Researcher: The target is an integrase from Nitrosopumilales, possibly just one domain of it. The site is a mostly helical surface that includes its C-terminal end.

Target sequence: MKTIDIHNSKKRIEYAKLTIQKRFSEDNSKTACRFLDRLRLDNKSHGRVANYAECIRRILEIKDDKKIQEWSKEDIEQIHKTIADSDYANSVKKDTLLALKRLSLCGSLEIIKF

Starting 76-residue minibinder: SDEERVDRLFDRILELIREMKRVRAGERNPFYPRFIESVLRFMRFVGRGEYERAFRAADLFERYARRMIALARARQ

Folding the sequences together gives this model.
Amino acid sequence: MKTIDIHNSKKRIEYAKLTIQKRFSEDNSKTACRFLDRLRLDNKSHGRVANYAECIRRILEIKDDKKIQEWSKEDIEQIHKTIADSDYANSVKKDTLLALKRLSLCGSLEIIKF
Amino acid sequence: SDEERVDRLFDRILELIREMKRVRAGERNPFYPRFIESVLRFMRFVGRGEYERAFRAADLFERYARRMIALARARQ
């Protein structure tokens, strides 16, 4: 049972990454995939990484016309409002809003490097 | 609450990074590795629910960020 669940979560991550790469801009797809890879390096479970991938998809469906690294405070607030005002279940909203802050941080840290 | 404080600290990190971008504090800055490590420790401890350790990591990322910004401003 648990081995099957781990295997299915790895497949979910793979499909989510491919979906992101096909649906969204090249720059944002690369940032999203790097973020997911870092979560695995931090020992997050495959199920948690798959959930984050779904949250990222929801975020990029709202805004993909600008590099994540370049999102202003106002851009992030607009995405936040759209998620908060959506018809998603409250738990999905909470997960997606946490992912928004972490993704935004990941993108911002890449800009200040070096 | 701890959750509210954590939420404010995420906002604070983003604010600090915006300031670092404005003054170009990230390149060849000796405090940069310490700032990054402190932010990562903060996020890890928050994820584990170890809030006291998270808040101590936050004190560190604040101090290192301020040093990064001060150094960058001194350069121009």

Modeller: Every structure and binding outcome here is a computational prediction, with nothing measured. The starting design, our first baseline, has no reliable placement on the target. A mutant replaces the baseline only if it is predicted to bind better.

Researcher: Take R18L in the binder's first helix with R28M in a loop. Neither arginine has a defined partner. Do the swaps hurt or help?

Modeller: Neither, by prediction. The binder still has no settled position.

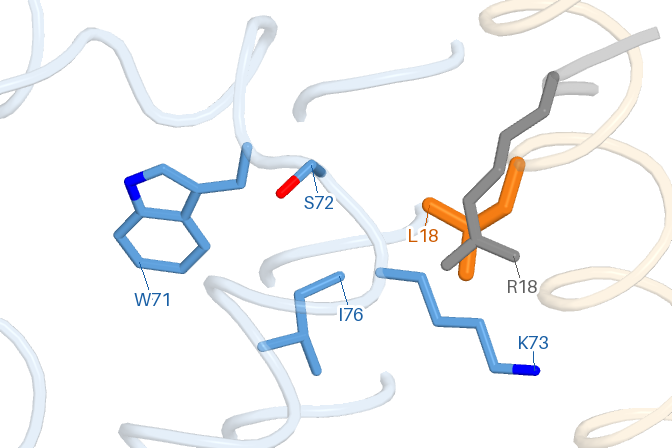
R18L near target Lys73 and Ile76, with the old side chain gray, the new one orange and target residues blue. Here and below, any dashes link polar atoms that lie close in one sampled model; the text goes by what most predictions agree on, which may be fewer bonds.

Researcher: Phe10, in the first helix, also lacks a defined partner. Would F10D raise or lower binding?

Modeller: It would likely leave binding unchanged. Asp10 does form a salt bridge with target Arg102 and lies against Lys101 and Leu105, but these contacts bring no overall gain.

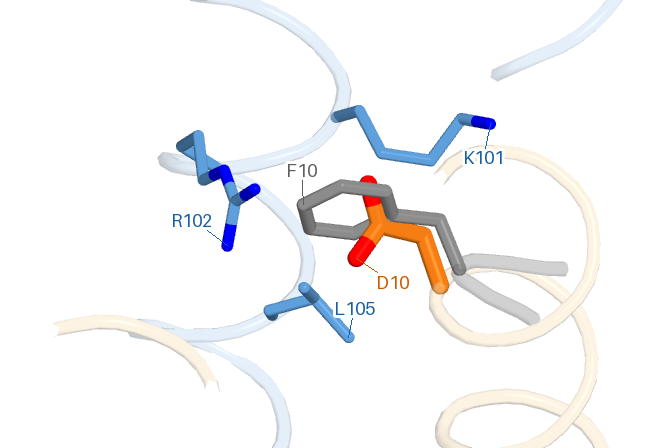
F10D near target Lys101, Arg102 and Leu105.

Researcher: F35I and M43Y alter the second helix, where no contacts are established. Should we anticipate weaker binding?

Modeller: No, comparable binding is anticipated. The placement remains uncertain.

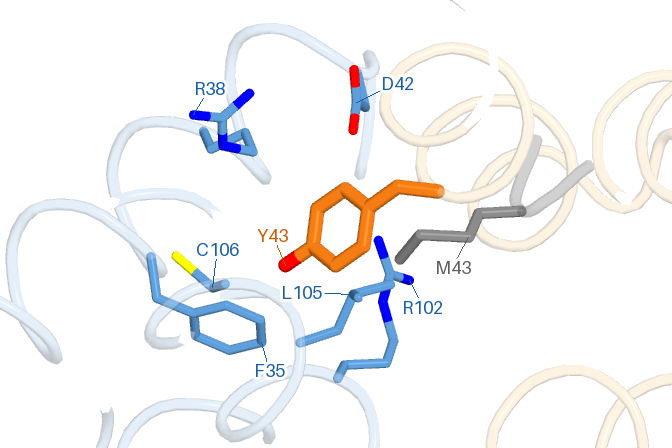
M43Y near target Arg38, Asp42, Arg102 and Leu105.

Researcher: Ile17, in the first helix, has no known contacts. Does I17D hurt or help?

Modeller: It is predicted to hurt. A charge may be unwelcome here, but without a dependable placement, contacts cannot explain it.

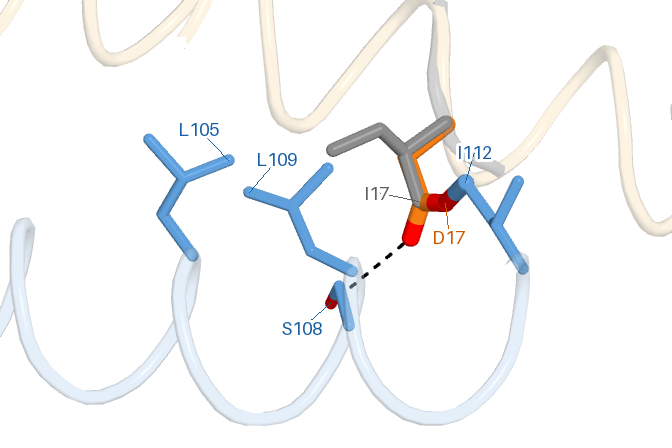
I17D near target Ser108, Leu109 and Ile112.

Researcher: Would R18E, reversing the charge of the unpartnered Arg18, raise or lower binding?

Modeller: Neither, most likely. The binder still fails to settle.

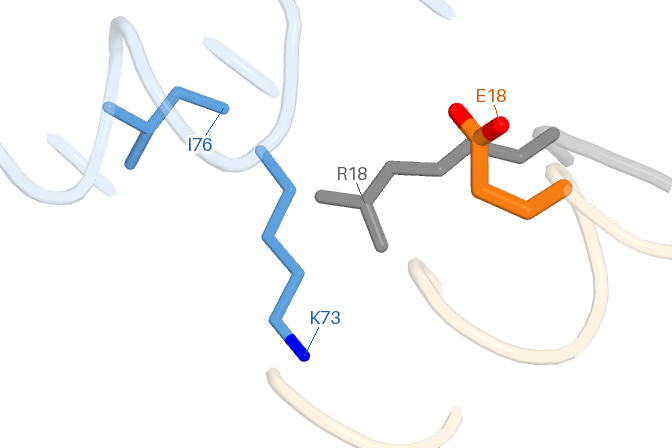
R18E near target Lys73 and Ile76.

Researcher: L14E and I17L replace two first-helix residues without established contacts. Is weaker binding expected?

Modeller: No, about the same is expected, again with no clear docking position.

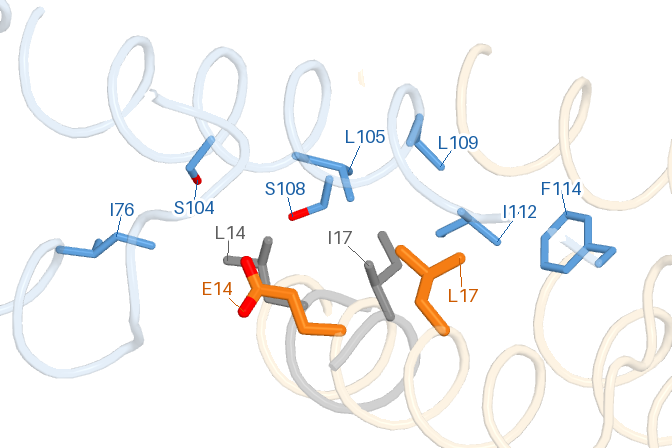
L14E and I17L near target Ser104, Leu105, Ser108 and Ile112.

Researcher: Does I17T, at that same unplaced isoleucine, hurt or help?

Modeller: It helps in the prediction and becomes the baseline. The binder now docks, with Thr17 against target Ser108 and Ile112. Threonine is smaller than isoleucine or leucine and lacks aspartate's charge, which may suit this partly polar, partly greasy spot.

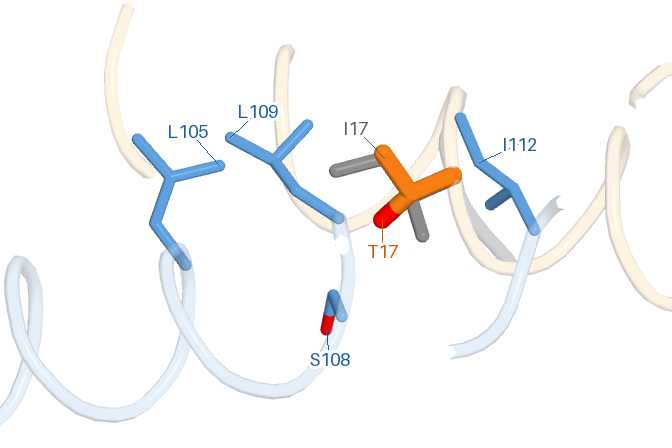
I17T near target Ser108, Leu109 and Ile112.

Researcher: Tyr32, in the second helix, rests on target Ile112 and Lys113. Would Y32F raise or lower binding?

Modeller: Probably neither. Phe32 keeps both contacts, suggesting the hydroxyl contributes little.

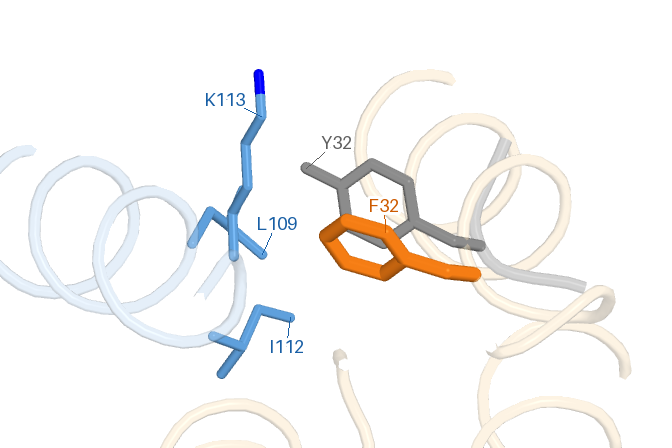
Y32F near target Ile112 and Lys113.

Researcher: Y32R replaces that ring, while L40R replaces a second-helix leucine with no consistent contact. Should this mutant bind less well?

Modeller: No, better binding is anticipated, and both swaps carry forward. Arg32 hydrogen-bonds to the backbone of target Ile112 and Lys113. Arg40 sits near the like charges of target Arg38 and Lys113, and binder Ile36 loses target Leu109. The hydrogen bonds may outweigh those costs, but neither swap can be credited alone.

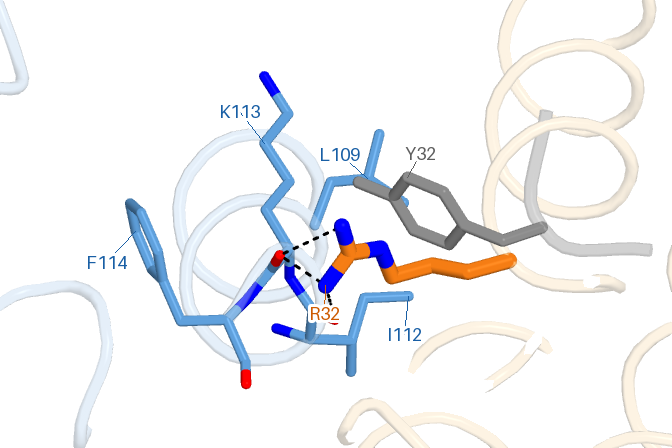
Y32R near target Ile112, Lys113 and Phe114.

Researcher: Arg18 now leans on target Lys73. Does R18L alone hurt or help?

Modeller: It is predicted to hurt. Leu18 still touches Lys73, and binder Lys21 gains hydrogen bonds to the backbone of target Gln69 and Trp71. However, binder Phe10 loses target Lys101, and Thr17 loses Ser108. The helix may shift, a cost that could only show once the binder docks.

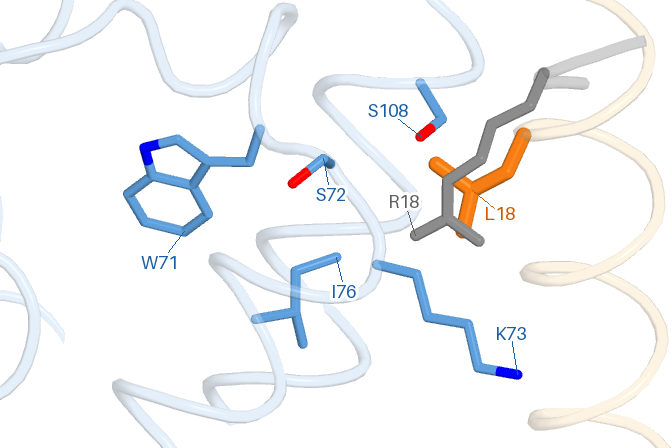
R18L near target Trp71, Lys73 and Ile76.

Researcher: Leu14 sits against target Ser104 and Leu105. Would L14H raise or lower binding?

Modeller: Raise it, most likely, making this the baseline. His14 keeps both contacts and hydrogen-bonds to target Ser108, while the backbone of binder Met43 gains a hydrogen bond to target Arg102. Histidine plausibly fits because it can both pack and engage a serine hydroxyl.

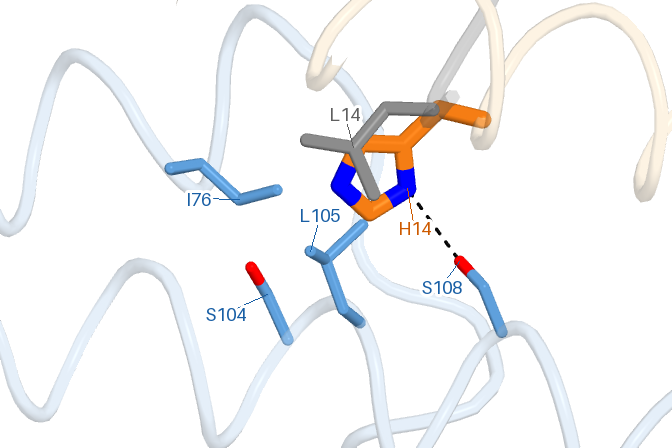
L14H near target Ser104, Leu105 and Ser108.

Researcher: Arg75, in the third helix, makes no lasting target contact. Would R75A weaken binding?

Modeller: No, comparable binding is anticipated. Ala75 also stays clear of the target, and the few contact changes elsewhere have no evident net effect.

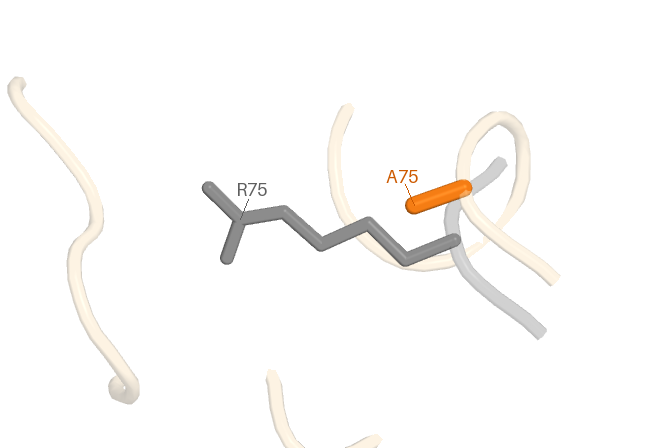
R75A, with no target residue close enough to draw.

Researcher: Consider R32Y with R40H. Arg32 touches target Ile112 and Lys113, hydrogen-bonding to the latter's backbone. Arg40 touches target Arg38 and lies near Lys113. Do the swaps hurt or help?

Modeller: They are predicted to help, and both join the baseline. Tyr32 rests on Ile112, and His40 on Arg38. Binder His14 and Thr17 gain contacts with target Ser108, and binder Arg24 reaches target Phe114. A mostly neutral histidine may relieve charge repulsion, though the two swaps' effects cannot be separated.

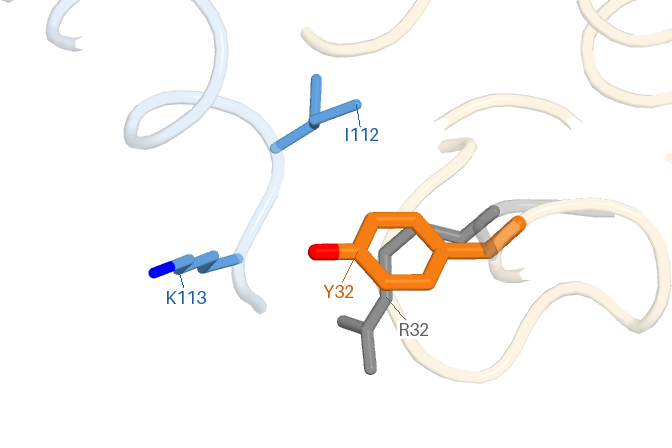
R32Y near target Ile112 and Lys113.

Researcher: Lys21, in the first helix, lies against target Ile111. Would K21Y raise or lower binding?

Modeller: Lower it sharply, by prediction. Tyr21 still touches Ile111, and binder Phe35 gains target Leu109. But binder His14 stops packing against target Ser108, Thr17 loses Ile111, and Arg24 loses Phe114. The rigid ring probably displaces neighbours that a flexible lysine accommodates.

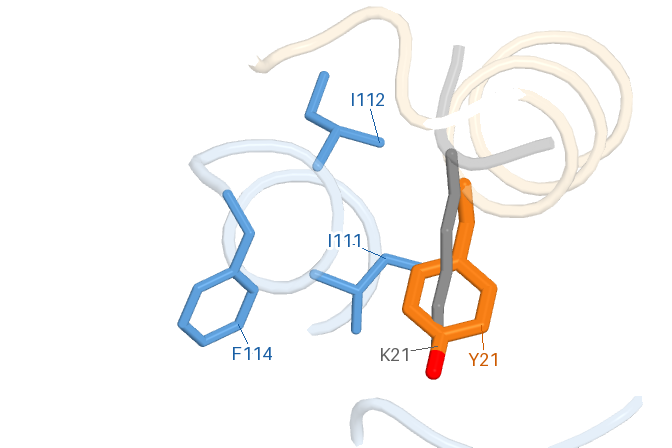
K21Y near target Ile111, Ile112 and Phe114.

Researcher: Ile13, in the same helix, touches target Leu105. Should I13Y bind less well?

Modeller: Yes, weaker binding is anticipated. Tyr13 packs and hydrogen-bonds with target Leu105, Ser108 and Leu109, and other binder residues gain contacts too. Yet binder His14 loses Leu105 and Ser108, including its hydrogen bond. The large ring seems to gain its contacts at the histidine's expense.

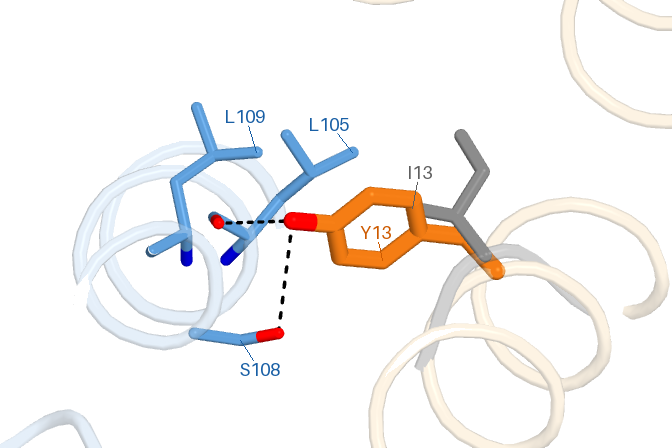
I13Y near target Leu105, Ser108 and Leu109.

Researcher: Does I13A, shrinking that isoleucine against target Leu105, hurt or help?

Modeller: It is predicted to help and becomes the baseline. Ala13 still touches Leu105. Binder Phe10, Phe35 and Val39 gain target Arg102, Leu109 and Leu105, respectively, although Thr17 loses Ser108 and Met43 loses its backbone hydrogen bond. A small side chain probably lets both helices settle closer without crowding His14.

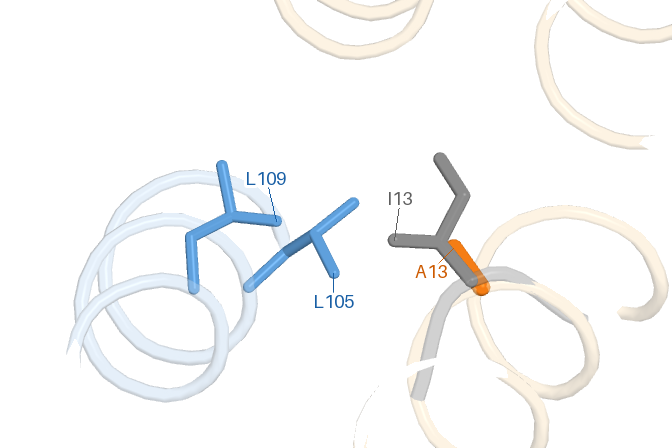
I13A near target Leu105 and Leu109.

Researcher: Arg48, in the second helix, is near the like charge of target Lys44. Would R48A raise or lower binding?

Modeller: Neither, most likely, so Arg48 stays. Ala48 only grazes Lys44, and any repulsion relieved is presumably minor.

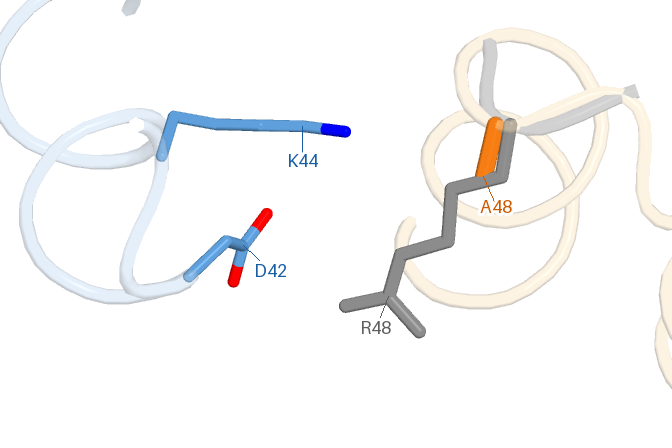
R48A near target Asp42 and Lys44.

Researcher: Which design is best overall?

Modeller: The one carrying I13A, L14H, I17T and L40H, with Tyr32 restored. It has a confidently modelled interface and is predicted to bind far better than the start.

Final sequence: SDEERVDRLFDRAHELTREMKRVRAGERNPFYPRFIESVHRFMRFVGRGEYERAFRAADLFERYARRMIALARARQ

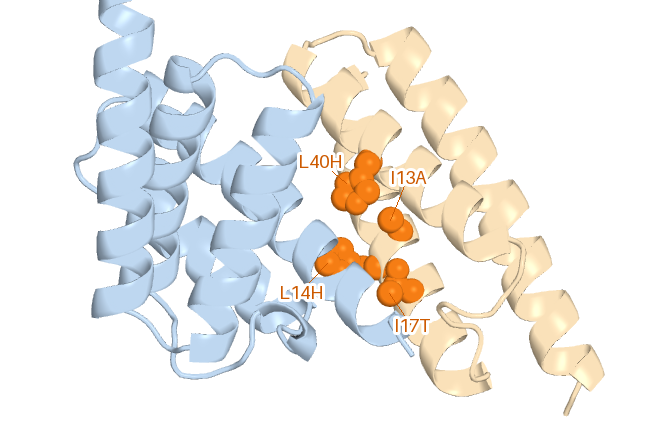
The final complex, with the target pale blue, the binder pale orange and side chains differing from the start as orange spheres.

Researcher: What does this target want from a binder?

Modeller: The predictions favor two helices covering target Leu105, Leu109, Ile111 and Ile112. Binder Phe10, Met20, Tyr32, Phe35, Ile36, Val39 and Met43 supply hydrophobic packing. Among them, the binder does best with tiny Ala13, small uncharged Thr17, and His14 hydrogen-bonding to target Ser108.

Around that core, binder Asp7, Asp11 and Arg44 form salt bridges with target Lys101, Lys73 and Asp42, respectively, and binder His40 hydrogen-bonds to target Arg38. Binder Arg24 and Glu27 hold the target's C-terminal tail. These contacts are modelled, but their individual worth is untested.

The predictions favor keeping binder Arg18 and Lys21, and avoiding tyrosine at 13 or 21, aspartate at 17, leucine at 18 and perhaps arginine at 40. Above all, they favor side chains that leave their neighbours' contacts room to form.